Researcher: The target is a transcription factor LuxR-like autoinducer-binding domain-containing protein from Rhodobacterales.

Target sequence: MSTLRETCDSGFALAIHIRLTRPTLLFQTYDPAWSDHYSEHGYMLSDPVVHWGLENTGRVIWDSLADKDPEGVLTAARNFGLHHGWTLALGDRMDKTIAGFTRSDRAHTAEEIDRMTAIMTEIHEMTADFKTWPAAEQDRARRL

Starting minibinder: SELTPVQRLLEFLGLTEADIDNGGENAPLKRSFQRLFAVKARALLESGAVTEDQYERMIADRFA

The predicted pose of the binder on its target:
């Protein structure tokens, strides 16, 4: 089974089952330098990918949102090595799962995107009953 | 030999148990979502979509 880590050399971020912009689970593998920079600059307030994912369902290529990026979030991401990114948004407006994926060398192919979509669909489904997981498992998952 | 929920999740993510021990890795992104939540909640209060009591309960609730 191919993994998300194996196909995303510059990292990924998963915000799973978001309610009122609060994800139930949150994972990311981006360079900590990027994550710190992003947080310090308050980029999420203007990040066109996050706002797209909260309002839409489906797939979006980050470059297609360049005209909606007044703070230069996507330009800054490229400067930290996130060169080729896309995002998947699953679920209802009231319970969204949003995932961002990046490669440094090339864009993901359609076949790769389909496989990653299948993986994320499974993750979205297997975490739907998160509140019923043993308490120790819930705590461990939150600390990833 | 049966995988726990966390072990299944790690397998799909391509992460190891060591990644859980990296501490603080998700903290900056979590703070970013908290900031976005605060802005959105304030807008709901100001627009009248929620009452002051509802707003205060929303703000008192944290990432756990």
């Amino acid at each position: 089974m191919s993994t998300l880590r194996e196909t995303c050399d510059s990292g990924f971020a998963l915000a799973i089952h978001i309610r009122l912009t609060r994800p139930t689970l949150l994972f990311q593998t981006y360079d900590p330098a990027w994550s710190d920079h992003y947080s310090e600059h308050g980029y999420m307030l203007s990040d066109p990918v996050v706002h797209w994912g909260l309002e839409n369902t489906g797939r979006v290529i980050w470059d297609s949102l360049a005209d909606k990026d007044p703070e230069g979030v996507l330009t800054a991401a490229r400067n930290f090595g996130l060169h080729h990114g896309w995002t998947l948004a699953l679920g209802d407006r009231m319970d969204k799962t949003i995932a961002g994926f990046t490669r440094s060398d090339r864009a993901h192919t359609a076949e790769e995107i389909d496989r990653m979509t299948a993986i994320m669909t499974e993750i979205h489904e297997m975490t739907a009953d998160f509140k019923t997981w043993p308490a120790a498992e819930q705590d461990r998952a939150r600390r990833l | 030999s049966e995988l726990t929920p966390v072990q299944r999740l790690l397998e799909f993510l391509g992460l190891t148990e060591a990644d859980i021990d990296n501490g603080g890795e998700n903290a900056p992104l979590k703070r970013s979502f908290q900031r976005l939540f605060a802005v959105k909640a304030r807008a709901l209060l100001e627009s009248g979509a929620v009452t002051e009591d509802q707003y205060e309960r929303m703000i008192a609730d944290r990432f756990a």

Modeller: All structures and outcomes here come from computed predictions of the interface, not from measurements.

Researcher: What does Phe37→Tyr do in the binder's second helix?

Modeller: It ranks about the same, so the starting design remains our template. Both rings rest against the target's Leu20 and Arg22. Tyrosine adds a backbone hydrogen bond to target Thr21, while the binder's first helix loses backbone bonds to target Leu4 and Arg5.

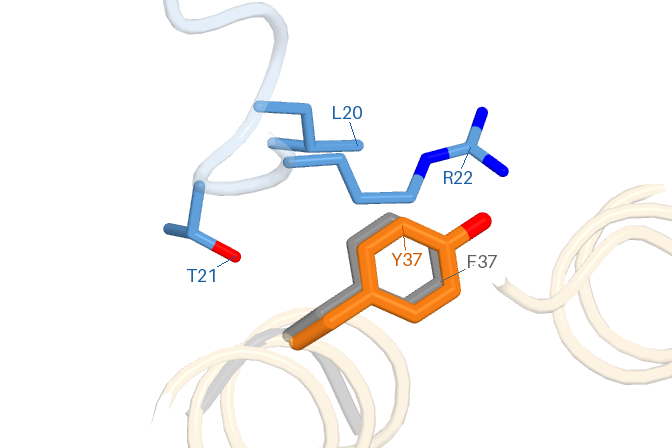
Phe37→Tyr, with the old side chain gray, the new one orange, and target Leu20, Thr21 and Arg22 blue. Only one of the repeated predictions is pictured each time, with dashes for its possible hydrogen bonds; the text follows the consensus of the predictions, so the two can differ.

Researcher: And Phe33→Tyr, one turn earlier?

Modeller: Predicted binding is essentially unchanged. Either ring meets target Ala15, Pro23, Leu26 and Met44, and the hydroxyl finds no hydrogen-bond partner in this nonpolar patch.

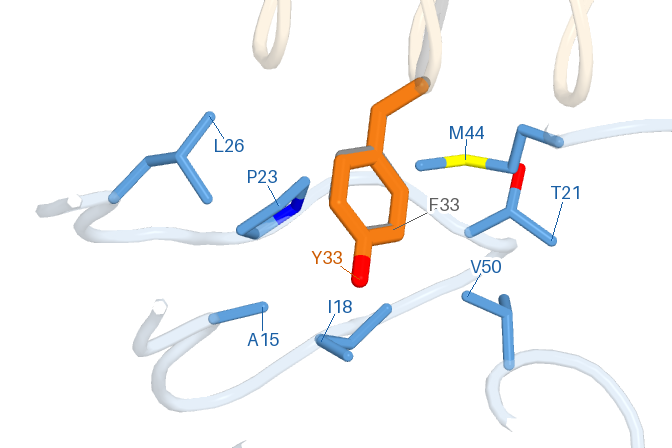
Phe33→Tyr among target Ala15, Pro23, Leu26 and Met44.

Researcher: What about Leu10→Pro with Leu13→Asp, in the first helix?

Modeller: That variant ranks far worse. In the template, Leu10 touches target Leu144, and Leu13 lies against target Phe12, Leu14 and Phe27. The variant cannot be placed reliably, so its contacts are unknown. Proline may disrupt the helix, and aspartate would bring charge into a greasy site, but their effects cannot be separated.

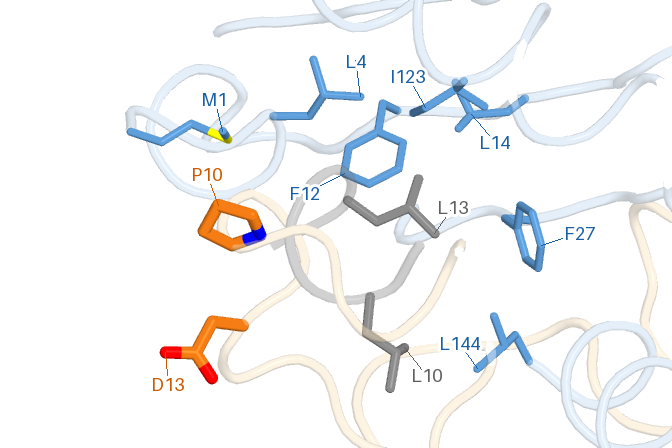
Leu10→Pro and Leu13→Asp overlaid on the template's pose, near target Phe12, Leu14, Phe27 and Leu144.

Researcher: How does Phe37→Leu fare?

Modeller: It ranks level with the template. Leucine keeps target Leu20 and Arg22 and adds Ile18, Thr21 and Leu54, while the same helix loses contact with target Ser35, Tyr38 and Ser39. An aromatic ring seems unnecessary here.

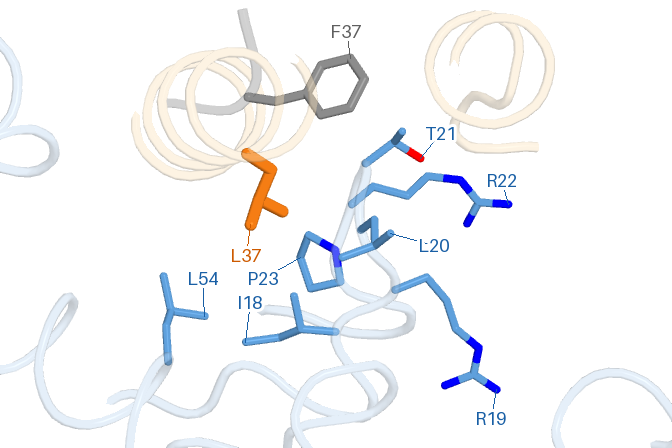
Phe37→Leu beside target Ile18, Leu20, Thr21, Arg22 and Leu54.

Researcher: And Arg31→Lys, also in the second helix?

Modeller: The calculation has no real preference. Both positive side chains only graze target Ser39. Binder Arg35 loses its hydrogen bond to that serine's backbone, at no evident cost.

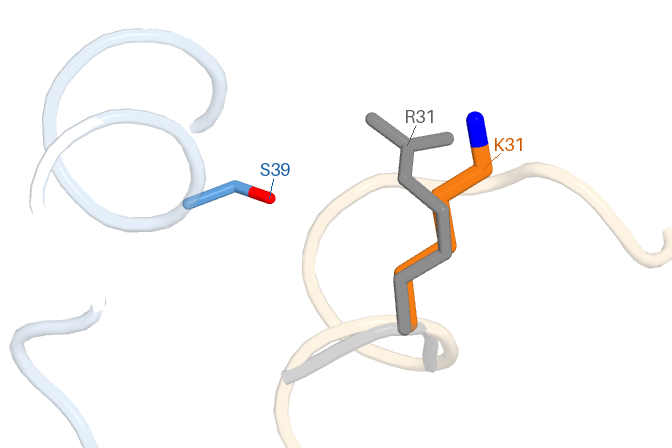
Arg31→Lys near target Ser39.

Researcher: What happens with Ile20→Met and Leu29→Pro together?

Modeller: They are predicted to impair binding severely. In the template, Ile20 reaches from a loop to target Arg143 and Leu144, while Leu29 rests on target Leu26 and Gln28. No trustworthy arrangement emerges for the variant. Proline plausibly distorts the second helix, though methionine may contribute too.

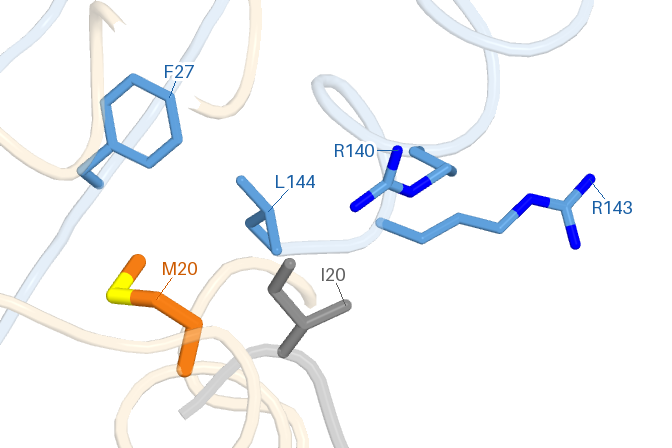
Ile20→Met with target Phe27, Arg140, Arg143 and Leu144.

Researcher: What about Glu17→Ile, in that loop?

Modeller: The ranking hardly moves. Either residue merely brushes target Arg140, which may be why removing the charge matters little.

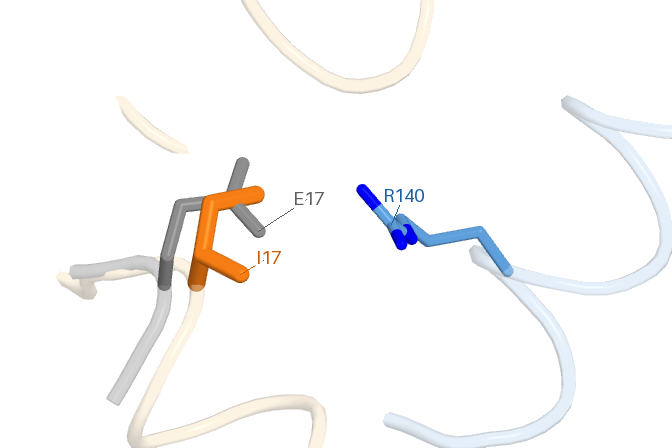
Glu17→Ile near target Arg140.

Researcher: And Glu25→Arg, just before the second helix?

Modeller: This variant is predicted to bind better and becomes the template. Glutamate has no consistent target partner, whereas Arg25 makes a backbone hydrogen bond to target Gln28. The loop may sit more favorably, although that bond does not explain why arginine in particular helps.

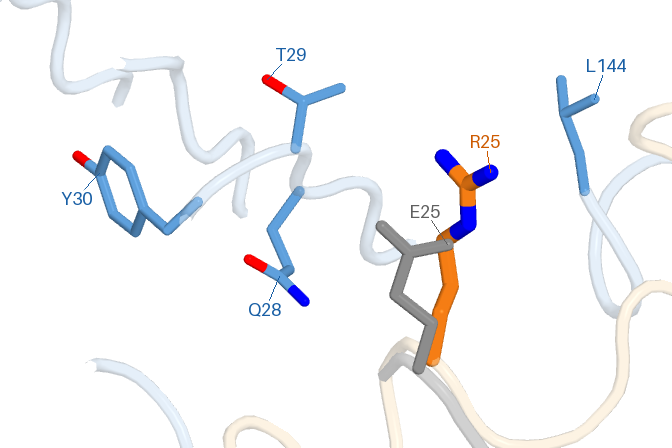
Glu25→Arg beside target Gln28, Thr29 and Tyr30.

Researcher: What does Leu36→Ala do in the second helix?

Modeller: It ranks worse, so leucine stays. Alanine still touches target Met44 and Leu45 but no longer reaches Thr21. Its neighbors Arg35 and Phe37 also lose their packing against target Leu45 and Leu20, respectively. Despite new contacts elsewhere, a methyl group probably leaves this hydrophobic area underfilled.

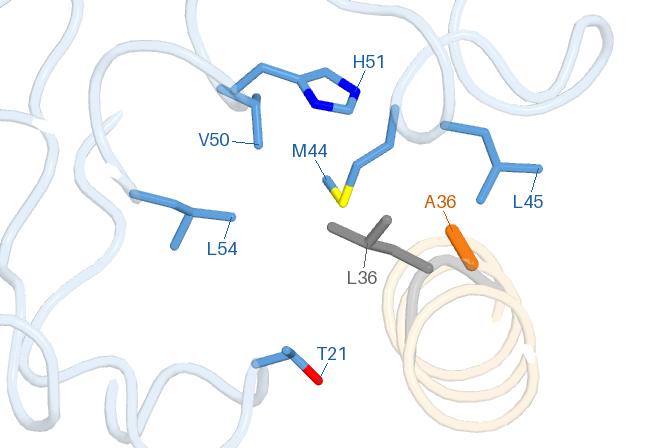
Leu36→Ala among target Thr21, Met44 and Leu45.

Researcher: How about Leu15→Phe, in the loop after the first helix?

Modeller: The calculation favors it, and it joins Arg25 in the template. Phenylalanine retains leucine's contacts with target Arg5 and Leu144 and extends to Phe12 and Thr29, suggesting that the broader ring fills the space better. Binder Asn26 also gains a hydrogen bond to target Gln28.

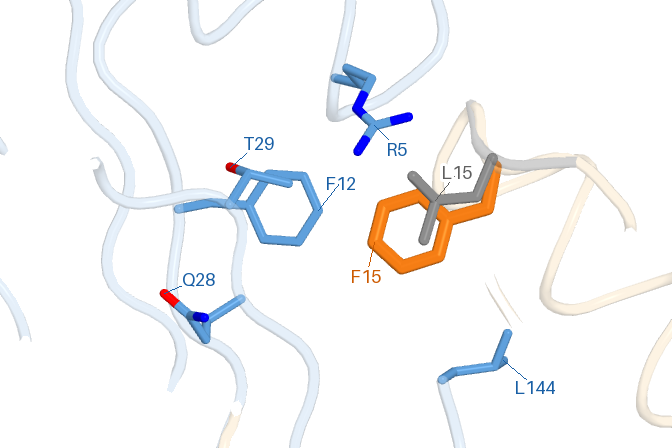
Leu15→Phe among target Arg5, Phe12, Thr29 and Leu144.

Researcher: And Asn26→Leu with Pro28→His, where the second helix begins?

Modeller: The pair is disfavored by the calculation and is not kept. Asn26 hydrogen-bonds to target Gln28 and to the backbone of target Leu26 and Leu144. Leucine cannot make such side-chain bonds and simply leans on target Leu26 and Phe27. His28 touches target Ser35, Asp36 and Ser39 but lacks Pro28's backbone bond to Ser39. Lost hydrogen bonding is a likely cause, though neither mutation is isolated.

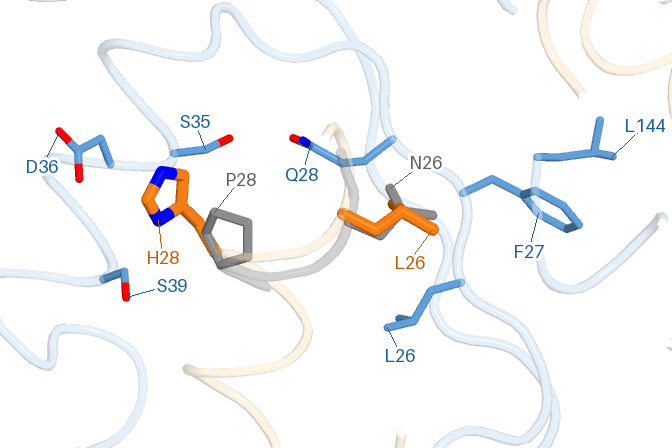
Asn26→Leu and Pro28→His with target Leu26, Phe27, Gln28, Ser35, Ser39 and Leu144.

Researcher: What about Pro5→Phe with Val6→Tyr, at the start of the first helix?

Modeller: Predicted binding stays similar, and the template stands. Phe5 keeps target Trp133 and adds Met126. Tyr6 keeps target Glu137, Arg140 and Ala141 and adds Trp133, but loses valine's backbone bond to Glu137. These and other shifts may offset one another.

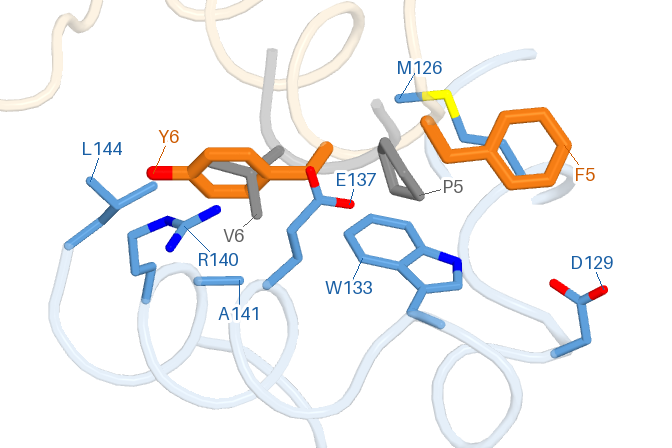
Pro5→Phe and Val6→Tyr near target Met126, Trp133, Glu137, Arg140 and Ala141.

Researcher: And Glu11→Lys, further along that helix?

Modeller: It makes no appreciable difference to the ranking. Both residues only skim target Thr3, so the reversed charge seems to have little to act on.

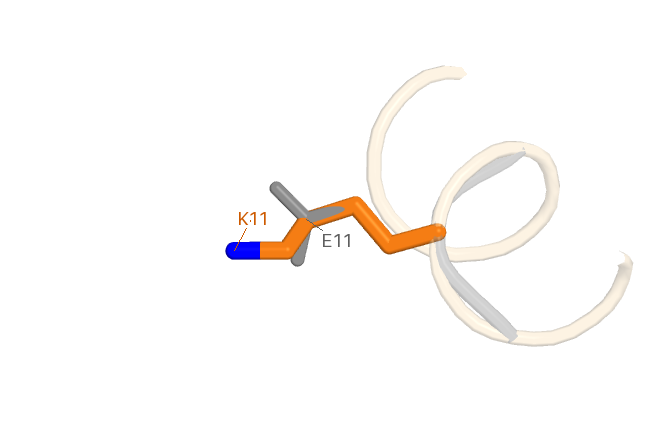
Glu11→Lys, with no target residue close enough to draw.

Researcher: How do Phe12→Tyr and Leu36→Phe fare together?

Modeller: They roughly tie with the template, and neither is kept. In the first helix, Tyr12 preserves the backbone bond to target Leu4 and the packing against Ile119, Glu122, Ile123 and Met126. Phe36 keeps target Met44 and Leu45, trading Thr21 for Val50, His51 and Leu54. There appears to be room for extra bulk, without a net benefit in this pairing.

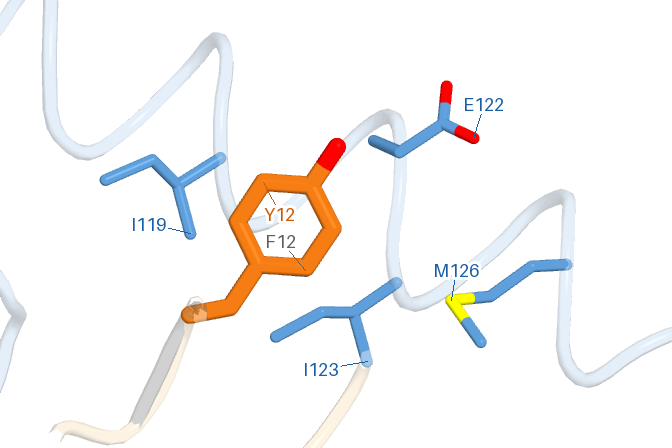
Phe12→Tyr against target Ile119, Glu122, Ile123 and Met126.

Researcher: What does Phe37→His do?

Modeller: The calculation rates it about equal. Histidine stays against target Arg22 and hydrogen-bonds to Thr21 and the backbone of Leu20. These polar contacts may compensate for losing phenylalanine's packing against Leu20.

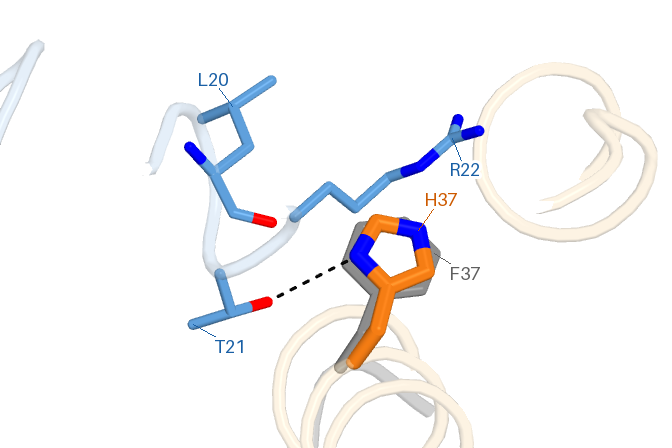
Phe37→His beside target Leu20, Thr21 and Arg22.

Researcher: And Phe33→Trp, combined with Arg62→Ile in the third helix?

Modeller: Together they are predicted to improve binding, and both enter the template. Trp33 keeps target Ala15, Pro23, Leu26 and Met44 and also reaches Ile18, Val50 and Leu54. Arg62 scarcely meets target Arg22, whereas Ile62 settles against Thr21, which also gains a hydrogen bond from binder Asp61. Tryptophan may fill nonpolar space that phenylalanine and tyrosine leave open, but the gain belongs to the pair.

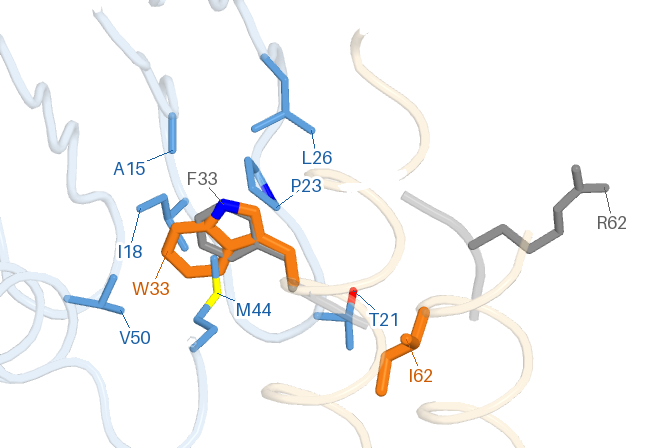
Phe33→Trp and Arg62→Ile with target Ala15, Ile18, Thr21, Pro23, Leu26, Met44 and Val50.

Researcher: What about Leu36→Met?

Modeller: It ranks much the same, and leucine is retained. Methionine holds on to target Met44 but loses Leu45, while binder Arg25 no longer lies near the similarly charged target Arg5. Given the alanine result, hydrophobic bulk at position 36 seems to matter more than any particular contact.

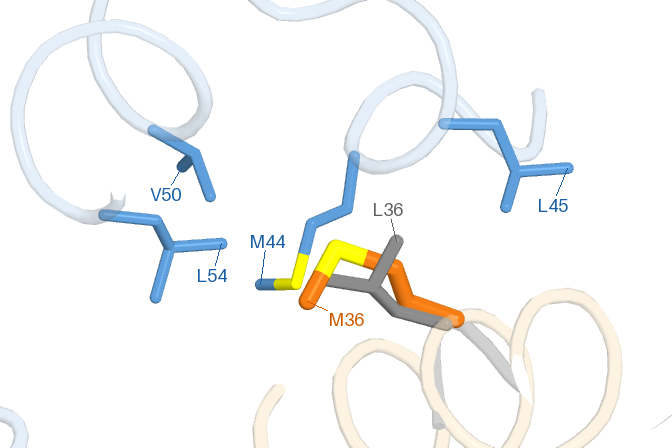
Leu36→Met near target Met44, Leu45, Val50 and Leu54.

Researcher: Which design ranks best overall?

Modeller: The one carrying Leu15→Phe, Glu25→Arg, Phe33→Trp and Arg62→Ile. It is predicted to bind far better than the start, with a confidently modelled interface.

Its sequence: SELTPVQRLLEFLGFTEADIDNGGRNAPLKRSWQRLFAVKARALLESGAVTEDQYERMIADIFA

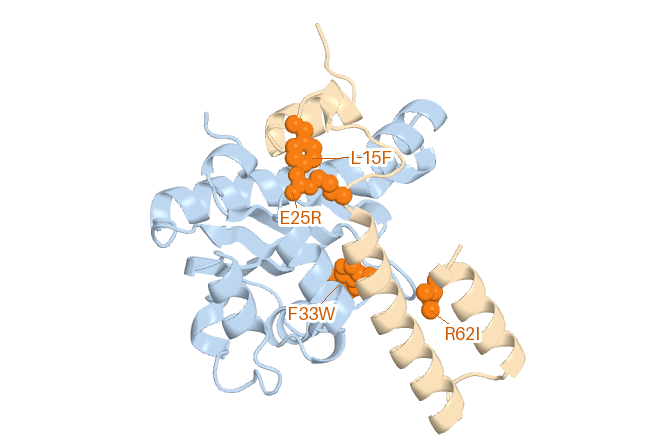
The whole final complex, with the target pale blue, the binder pale orange, and side chains that differ from the start as orange spheres.

Researcher: So what does this target want from a binder?

Modeller: The predictions favor filling two hydrophobic regions. In one, binder Leu9, Leu10, Phe12 and Leu13 cover the target surface around Phe27, Ile123 and Leu144, with phenylalanine preferred over leucine at nearby position 15. In the other, around target Pro23, Leu26 and Met44, they favor a sizeable nonpolar residue at binder position 36 and tryptophan at 33, at least alongside isoleucine at 62. Between these regions, they favor binder Arg25 and the hydrogen-bonding Asn26.

Binder position 37 accepts varied side chains, and the mutations at peripheral positions 11, 17 and 31 change little. The calculations argue against shrinking Leu36 to alanine, replacing Asn26 and Pro28 with leucine and histidine, and combinations that put proline within the contacting helices or aspartate at position 13. Extra contacts alone do not guarantee better predicted binding.